Reading the interface of a minibinder for Endoribonuclease L-PSP

The starting design is a 66-residue minibinder that lies against a mostly helical surface of Endoribonuclease L-PSP from Agaricomycetes. Its structure and the effect of every sequence change are inferred by computation, not measured.

Target sequence: MASVQKINSDENPKHTHILSHATKVPGLIFLSGQTPVGQDGKVVAGGIKEHTAQCITNLGNVLKAAGSSWENVVKVNVYLKNMDDFGSMNEVYEKLLPAPKPARTCIQAAKLPNDVDVEIEAIAAY

Starting binder sequence: GKSDMAGLSPADQARLKAFYSELLQESREKNPNASPEKKALLAQMEAAIDAGQPVEFTRLKAEFKQ

Predicted starting complex, target first:
Amino acid sequence: MASVQKINSDENPKHTHILSHATKVPGLIFLSGQTPVGQDGKVVAGGIKEHTAQCITNLGNVLKAAGSSWENVVKVNVYLKNMDDFGSMNEVYEKLLPAPKPARTCIQAAKLPNDVDVEIEAIAAY
Amino acid sequence: GKSDMAGLSPADQARLKAFYSELLQESREKNPNASPEKKALLAQMEAAIDAGQPVEFTRLKAEFKQ
């Protein structure tokens, strides 16, 4: 059977009864979606810009724990509560991710966990 | 407190600190005649950036906007 590693970052809230922060197989890492929570598990203050930055921070913590980095991310999915936030989310996304950017999909979701305004997931190489 | 950025690469930390510094500068530019109380909040926001504490920064910024 192929090797499968289950990875969690100590920098993020863990929910190991239902998910790992990432799973790593030869060549690829699949990261769970991150909502804009701090280490205490609560959504950080502010609006979509602060929330986007926090999701990206949370994914960065998991990437490092998995032995990868943002430069090795091949696909991002962005889920917005409201597509009207697309411009503001992109402003932050552009600044915080290294160039060249990974492939991306962005959709408006009917509802996100804890009714958050943004959730971001990623797939990385290593 | 512990830095919220401790798990990130130096490059990621630098990009995040630059982003929050831009938000702080916007707050200063929009409020050139800030009260002593709001000036104190701006100073605390700057200290949170220097300490790598974006969660504290966002809490302070929300208070600043009240």
């Amino acid at each position: 059977m192929a090797s499968v590693q289950k990875i969690n970052s100590d920098e993020n809230p863990k929910h190991t009864h239902i998910l790992s922060h990432a799973t790593k197989v030869p060549g690829l890492i699949f990261l769970s979606g991150q909502t804009p929570v701090g280490q205490d598990g609560k959504v950080v203050a502010g609006g979509i810009k602060e929330h986007t930055a926090q999701c990206i921070t949370n994914l960065g913590n998991v990437l490092k724990a998995a032995g990868s980095s943002w430069e090795n991310v091949v696909k991002v999915n962005v889920y917005l509560k409201n597509m009207d936030d697309f411009g503001s989310m992109n402003e932050v996304y552009e600044k915080l991710l290294p160039a060249p950017k990974p492939a991306r999909t962005c959709i408006q979701a009917a509802k996100l966990p804890n009714d958050v305004d943004v959730e971001i997931e990623a797939i990385a190489a290593y | 407190g512990k830095s919220d950025m401790a798990g990130l690469s130096p490059a990621d930390q630098a990009r995040l600190k630059a982003f929050y510094s831009e938000l702080l500068q916007e707050s200063r530019e929009k409020n050139p005649n800030a009260s002593p109380e709001k000036k104190a909040l701006l100073a605390q926001m700057e200290a949170a950036i220097d300490a790598g504490q974006p969660v504290e920064f966002t809490r302070l910024k929300a208070e600043f906007k009240q």

The binder's first helix supplies R15, which forms a salt bridge with target E71, hydrogen bonds to the backbone of target L96 and lies against L96 and P98. Along the same helix, L16 touches target T57 and L96, F19 rests on target K49, A53, V92 and L96, and E22 pairs with target K95. In the preceding loop, binder L8 meets target G60 and N61. From the third helix, V55 touches target V44, T58 sits against target A45 and E50, and K61 forms a salt bridge with that glutamate. All substitutions below are in the binder, and each variant is built on and compared with the best design so far.

What happens with D4->S/L8->Y/T58->M, two substitutions in the opening loop and one in the third helix?

Result: The variant ranks far worse and is dropped. It has no reliable pose, so its contacts cannot be read. Beforehand, D4 only grazes target Q39, while L8 lies on target G60 and N61 and T58 on target A45 and E50. Tyrosine and methionine may be awkward fits at these close contacts, but the loss cannot be assigned to one substitution.

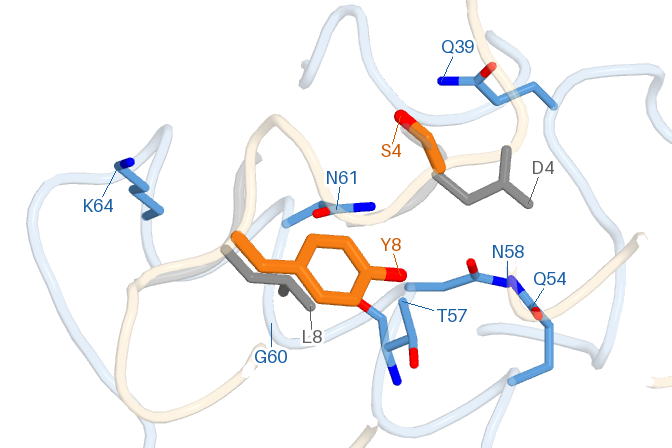
L8->Y and D4->S are laid onto the earlier pose near target Q39, T57, G60, N61 and K64, with old side chains gray, new ones orange and target residues blue. Here and below, any dashes link polar atoms that lie close in one sampled model; the text follows the consensus of the predictions, so the two can differ.

How does L23->H, in the first helix, fare?

Result: It is predicted to impair binding, and L23 stays. The leucine just reaches target E50, whereas histidine makes no consistent target contact. Elsewhere, binder F19 gains contact with target K95 and binder R15 stops resting on target L96. A polar ring here may disturb how the helix sits, though that is an inference.

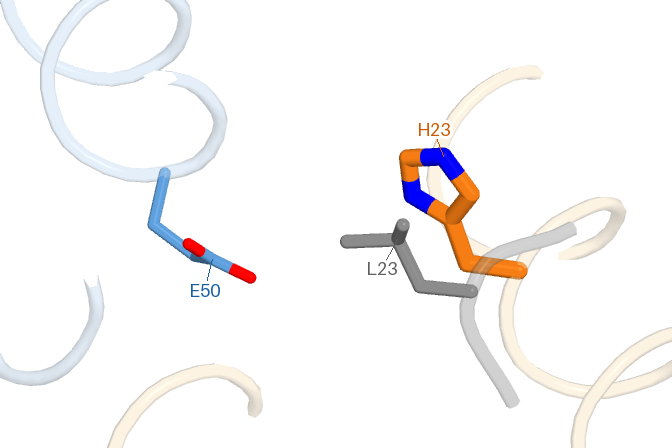
L23->H is shown with target E50.

What is the effect of A6->V/R15->H/T58->S, spread over the opening loop and the first and third helices?

Result: This combination underperforms badly in silico and is discarded. No trustworthy pose emerges. A6 has only a glancing contact with target K64 to lose, and serine trims a methyl group from the threonine beside target A45 and E50. R15 has the most at stake, with its links to target E71, L96 and P98, but this variant alone cannot single it out.

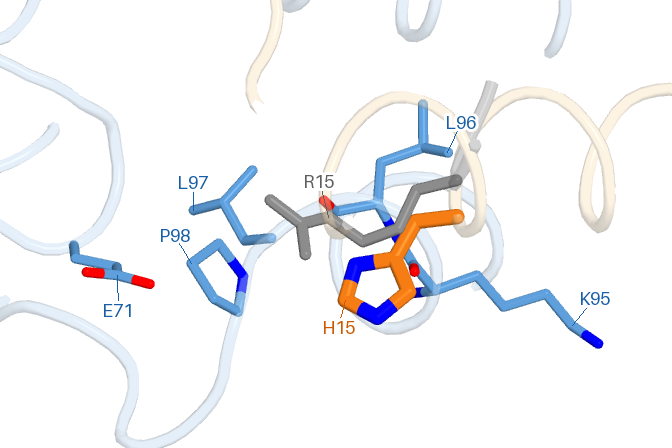
R15->H is shown with target E71, L96 and P98.

What about T58->I/R59->Y, at neighboring positions in the third helix?

Result: The pair is expected to hurt greatly, and neither is kept. The complex can no longer be modelled with confidence. T58 originally touches target A45 and E50, and R59 brushes A45. The substitutions remove a hydroxyl and a positive charge near an acidic target residue and add hydrophobic bulk, any of which could contribute.

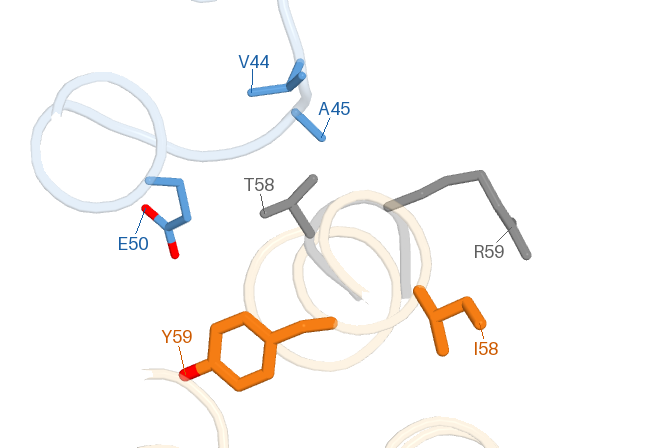
T58->I and R59->Y are laid onto the earlier pose beside target V44, A45 and E50.

How does L16->G/N33->G/T58->V compare, with changes in the first helix, the following loop and the third helix?

Result: It ranks about the same and is not adopted. Glycine at 16 gives up the leucine's contact with target T57 and only skims target L96. Position 33 stays off the interface. Valine, close to threonine in shape, keeps target A45 and E50 and adds V44. Gains and losses may cancel, but at least in this combination neither the leucine side chain nor the threonine hydroxyl is indispensable.

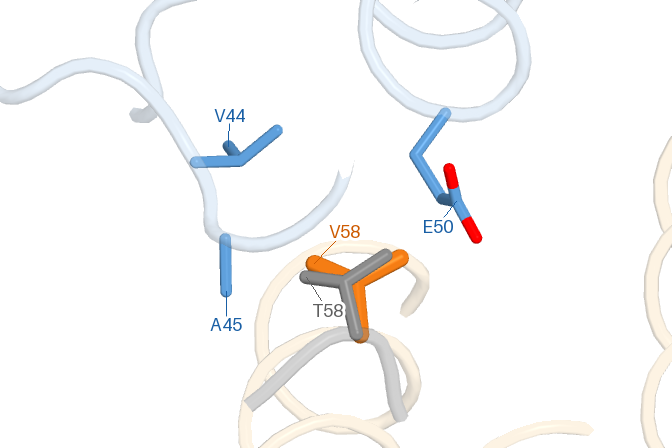
T58->V is shown with target V44, A45 and E50.

What does K39->R do in the second helix?

Result: Predicted affinity increases, and R39 is carried forward. Neither lysine nor arginine has a lasting contact with the target, and the positive charge is unchanged. The contacts do not explain this gain.

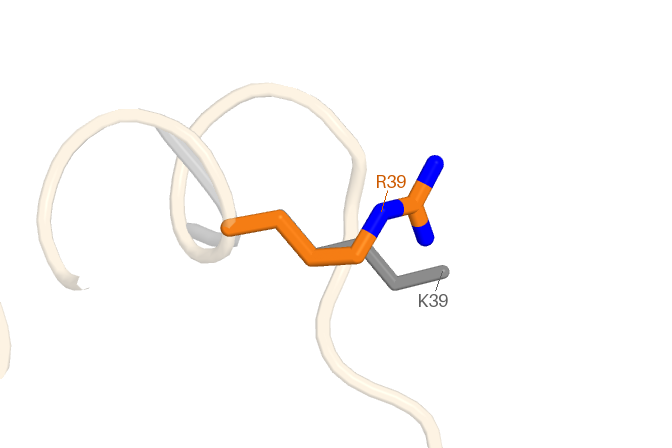
K39->R is shown, with no target residue close enough to draw.

What follows from E22->D in the first helix?

Result: The ranking is essentially unchanged, so E22 remains. Aspartate keeps the negative charge but is one carbon shorter, and the salt bridge to target K95 disappears. That pairing seems to contribute little, as is common when water competes well for both charges.

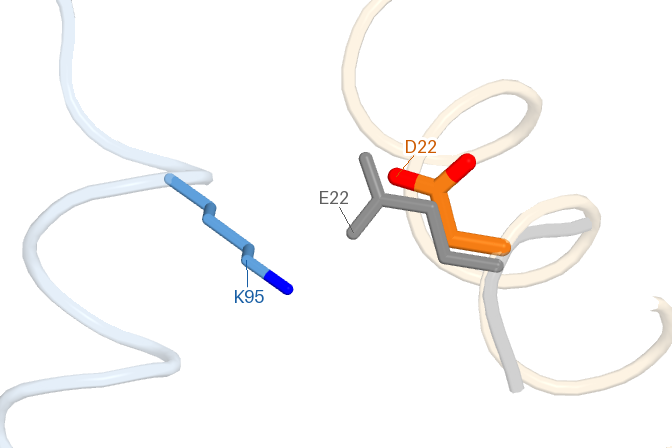
E22->D is shown with target K95.

How does T58->N perform in the third helix?

Result: It outperforms the best design so far in silico, and N58 is kept. Asparagine touches the same target residues as threonine, A45 and E50. A compact polar amide may suit a spot bordered by a loop and a carboxylate, but no new hydrogen bond appears, so the reason remains uncertain.

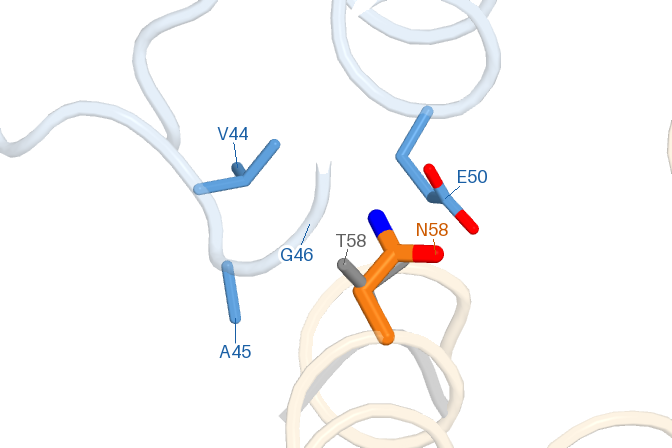
T58->N is shown with target V44, A45, G46 and E50.

What happens when R15->H is made alone in the first helix?

Result: Predicted affinity decreases sharply, and R15 is retained. With histidine there is no dependable pose. Arginine is long enough to lie along target L96 and P98 while presenting a positive charge to target E71. Histidine is shorter and mostly neutral, so it probably cannot do both. This substitution is enough by itself to undo the modelled interface, and it could account for the earlier loss with A6->V/R15->H/T58->S.

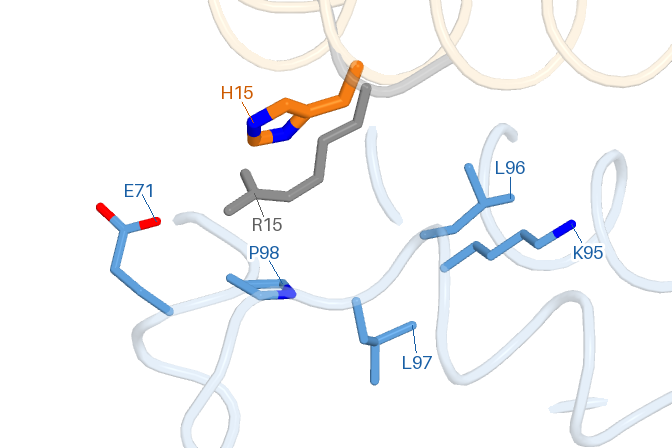
R15->H is shown with target E71, K95, L96 and P98.

What is the outcome of A6->I/R15->F/E22->K, in the opening loop and first helix?

Result: The variant ranks much worse and is set aside. Its placement on the target is uncertain. Phenylalanine offers nonpolar surface but cannot replace the arginine's salt bridge to target E71. Lysine at 22 puts a like charge where glutamate paired with target K95, and isoleucine enlarges a residue that hardly reached target K64. Losing R15 is the likeliest cause, though the others may add to it.

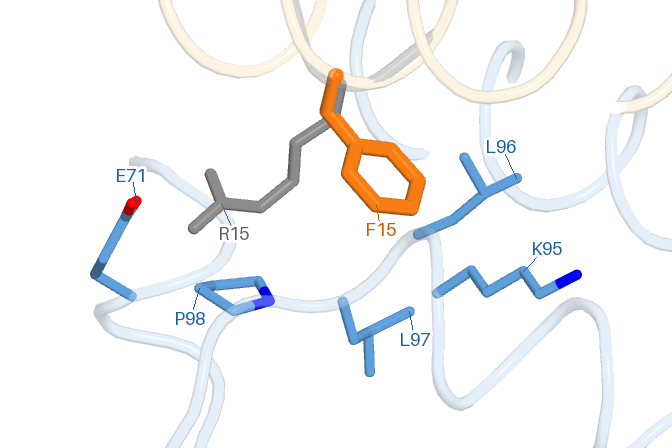
R15->F is laid onto the earlier pose near target E71, L96 and P98.

How does V55->I, in the third helix, compare?

Result: It is expected neither to help nor to hurt, and V55 stays. Both branched, nonpolar side chains rest on target V44. The extra carbon is accommodated but finds no new partner.

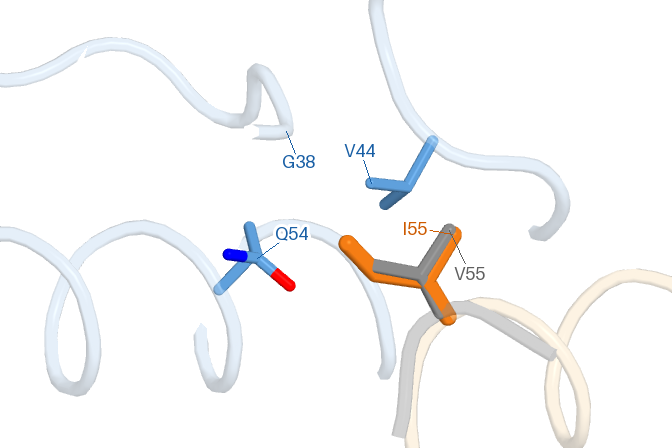
V55->I is shown with target G38, V44 and Q54.

What does A51->R do in the second helix?

Result: Predicted affinity holds about level, and the variant is not taken up. Neither the small alanine nor the long, charged arginine engages the target consistently, which fits the lack of an effect.

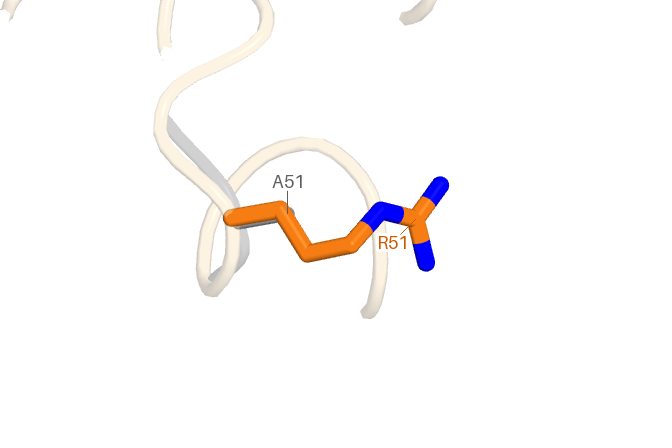
A51->R is shown, with no target residue near enough to draw.

What comes of A6->K/P10->E/A51->R, in the opening loop and the first two helices?

Result: The set is predicted to improve binding, and all three substitutions are carried forward. Where A6 grazed target K64, the longer K6 reaches target E11, lying against it and forming a salt bridge. Positions 10 and 51 remain out of steady contact. The new charge pair is a plausible explanation, particularly as A51->R did little alone, but its effect is not separated from that of P10->E.

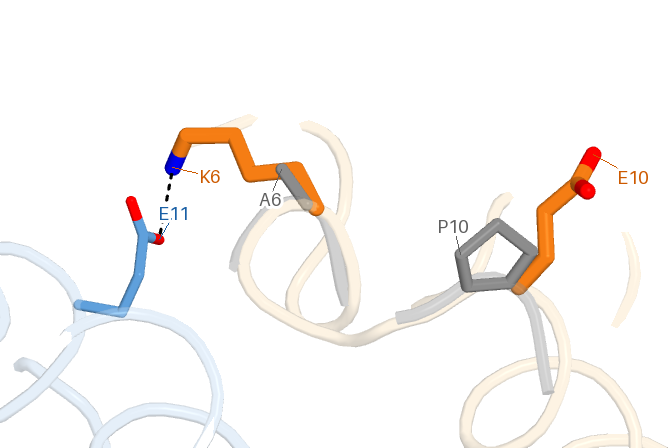
A6->K and P10->E are shown with target E11.

What is the effect of L16->E in the first helix?

Result: This one is expected to hurt, and L16 is kept. Glutamate still touches target T57 and L96 and adds hydrogen bonds to the side chain and backbone of T57. Binder K2 also gains contact with target Q39, and binder D12 touches target W70 and hydrogen bonds to its backbone. However, binder R15 loses its salt bridge to target E71 and its packing against L96, and binder L8 leaves target T57.

Since glycine at 16 was tolerated in combination, the trouble is probably the added charge more than the missing leucine. A carboxylate is costly to bury beside target L96 and may unsettle the neighboring arginine. New hydrogen bonds need not make up for that.

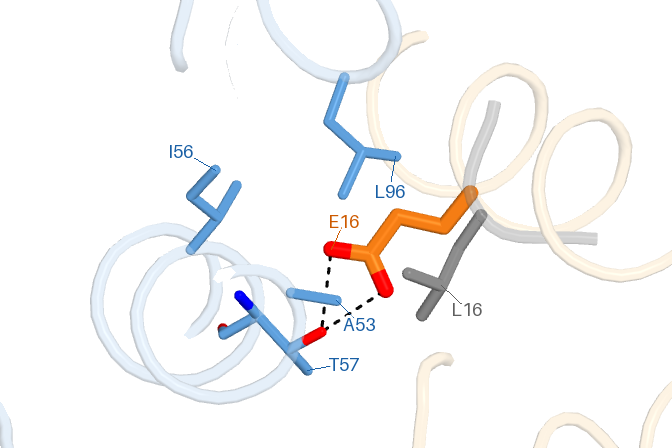
L16->E is shown with target A53, I56, T57 and L96.

How does D4->T/R15->M fare, in the opening loop and first helix?

Result: It underperforms by a wide margin in silico and is not kept. No convincing pose is found. D4 only brushes target T57 at this stage, so suspicion falls on position 15, although the two are not separated. Methionine resembles arginine's flexible stalk, but it cannot form the salt bridge to target E71 or donate a side-chain hydrogen bond to the backbone of target L96.

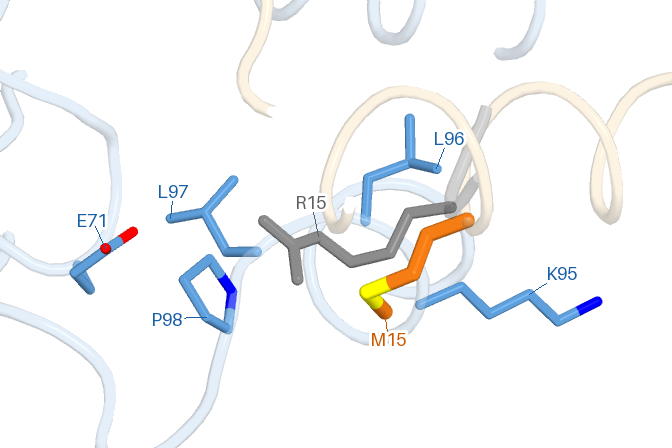
R15->M is shown with target E71, L96 and P98.

What happens with L23->M/V55->I, in the first and third helices?

Result: The pair ranks better, and both substitutions are adopted. M23, like leucine, only just reaches target E50. I55 keeps target V44 and now touches Q54, while binder F19 gains contact with target K95. Unlike histidine, methionine keeps position 23 nonpolar, which may help seat the helix. The F19 contact also appeared with L23->H, so it is unlikely to explain the gain alone. V55->I was neutral on an earlier design, so the benefit may come from M23, from the pairing or from the changed background.

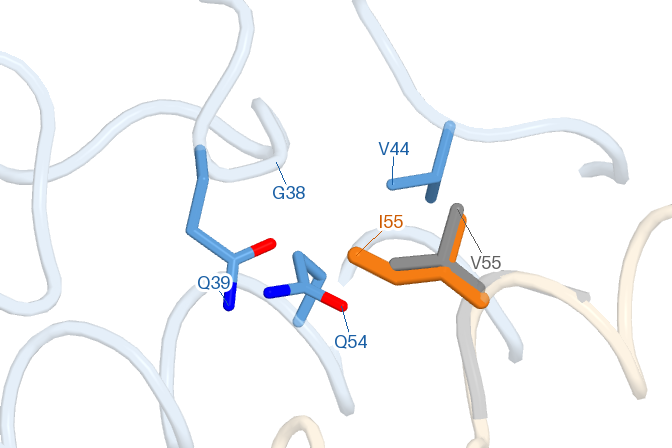
V55->I is shown with target G38, Q39, V44 and Q54.

This variant is the best design overall. It carries A6->K/P10->E/L23->M/K39->R/A51->R/V55->I/T58->N, ranks far better than the start and has a confidently predicted interface.

Final binder sequence: GKSDMKGLSEADQARLKAFYSEMLQESREKNPNASPEKRALLAQMEAAIDRGQPIEFNRLKAEFKQ

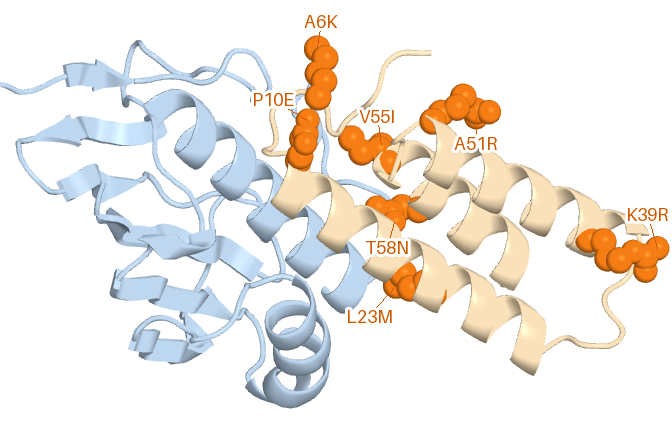
The whole final complex is shown with the target pale blue, the binder pale orange and side chains that differ from the start as orange spheres.

Against this target, the predictions most clearly favor arginine at binder position 15, where it links target E71, the L96 backbone and P98. Every variant lacking it loses a reliable pose. Around it they favor nonpolar side chains, with L16 on target T57 and L96 and F19 on target V92, K95 and L96. In the opening loop, L8 lies on target T57, G60 and N61 and hydrogen bonds through its backbone to K64, and lysine at 6 appears useful for reaching target E11. On the third helix, the favored arrangement is a branched nonpolar residue at 55 against target V44, asparagine at 58 against target A45 and E50, and K61 paired with E50. Binder F19 and K61 are never varied, so their roles rest on modelled contacts alone.

The salt bridge from binder E22 to target K95 looks optional. Methionine at 23 and arginine at 39 belong to the favored design despite having little or no target contact. The predictions argue against replacing R15, putting an acidic residue at 16 or placing histidine at 23. They also suggest caution with tyrosine at 8 or 59 and with methionine or isoleucine at 58, although these appear only alongside other substitutions.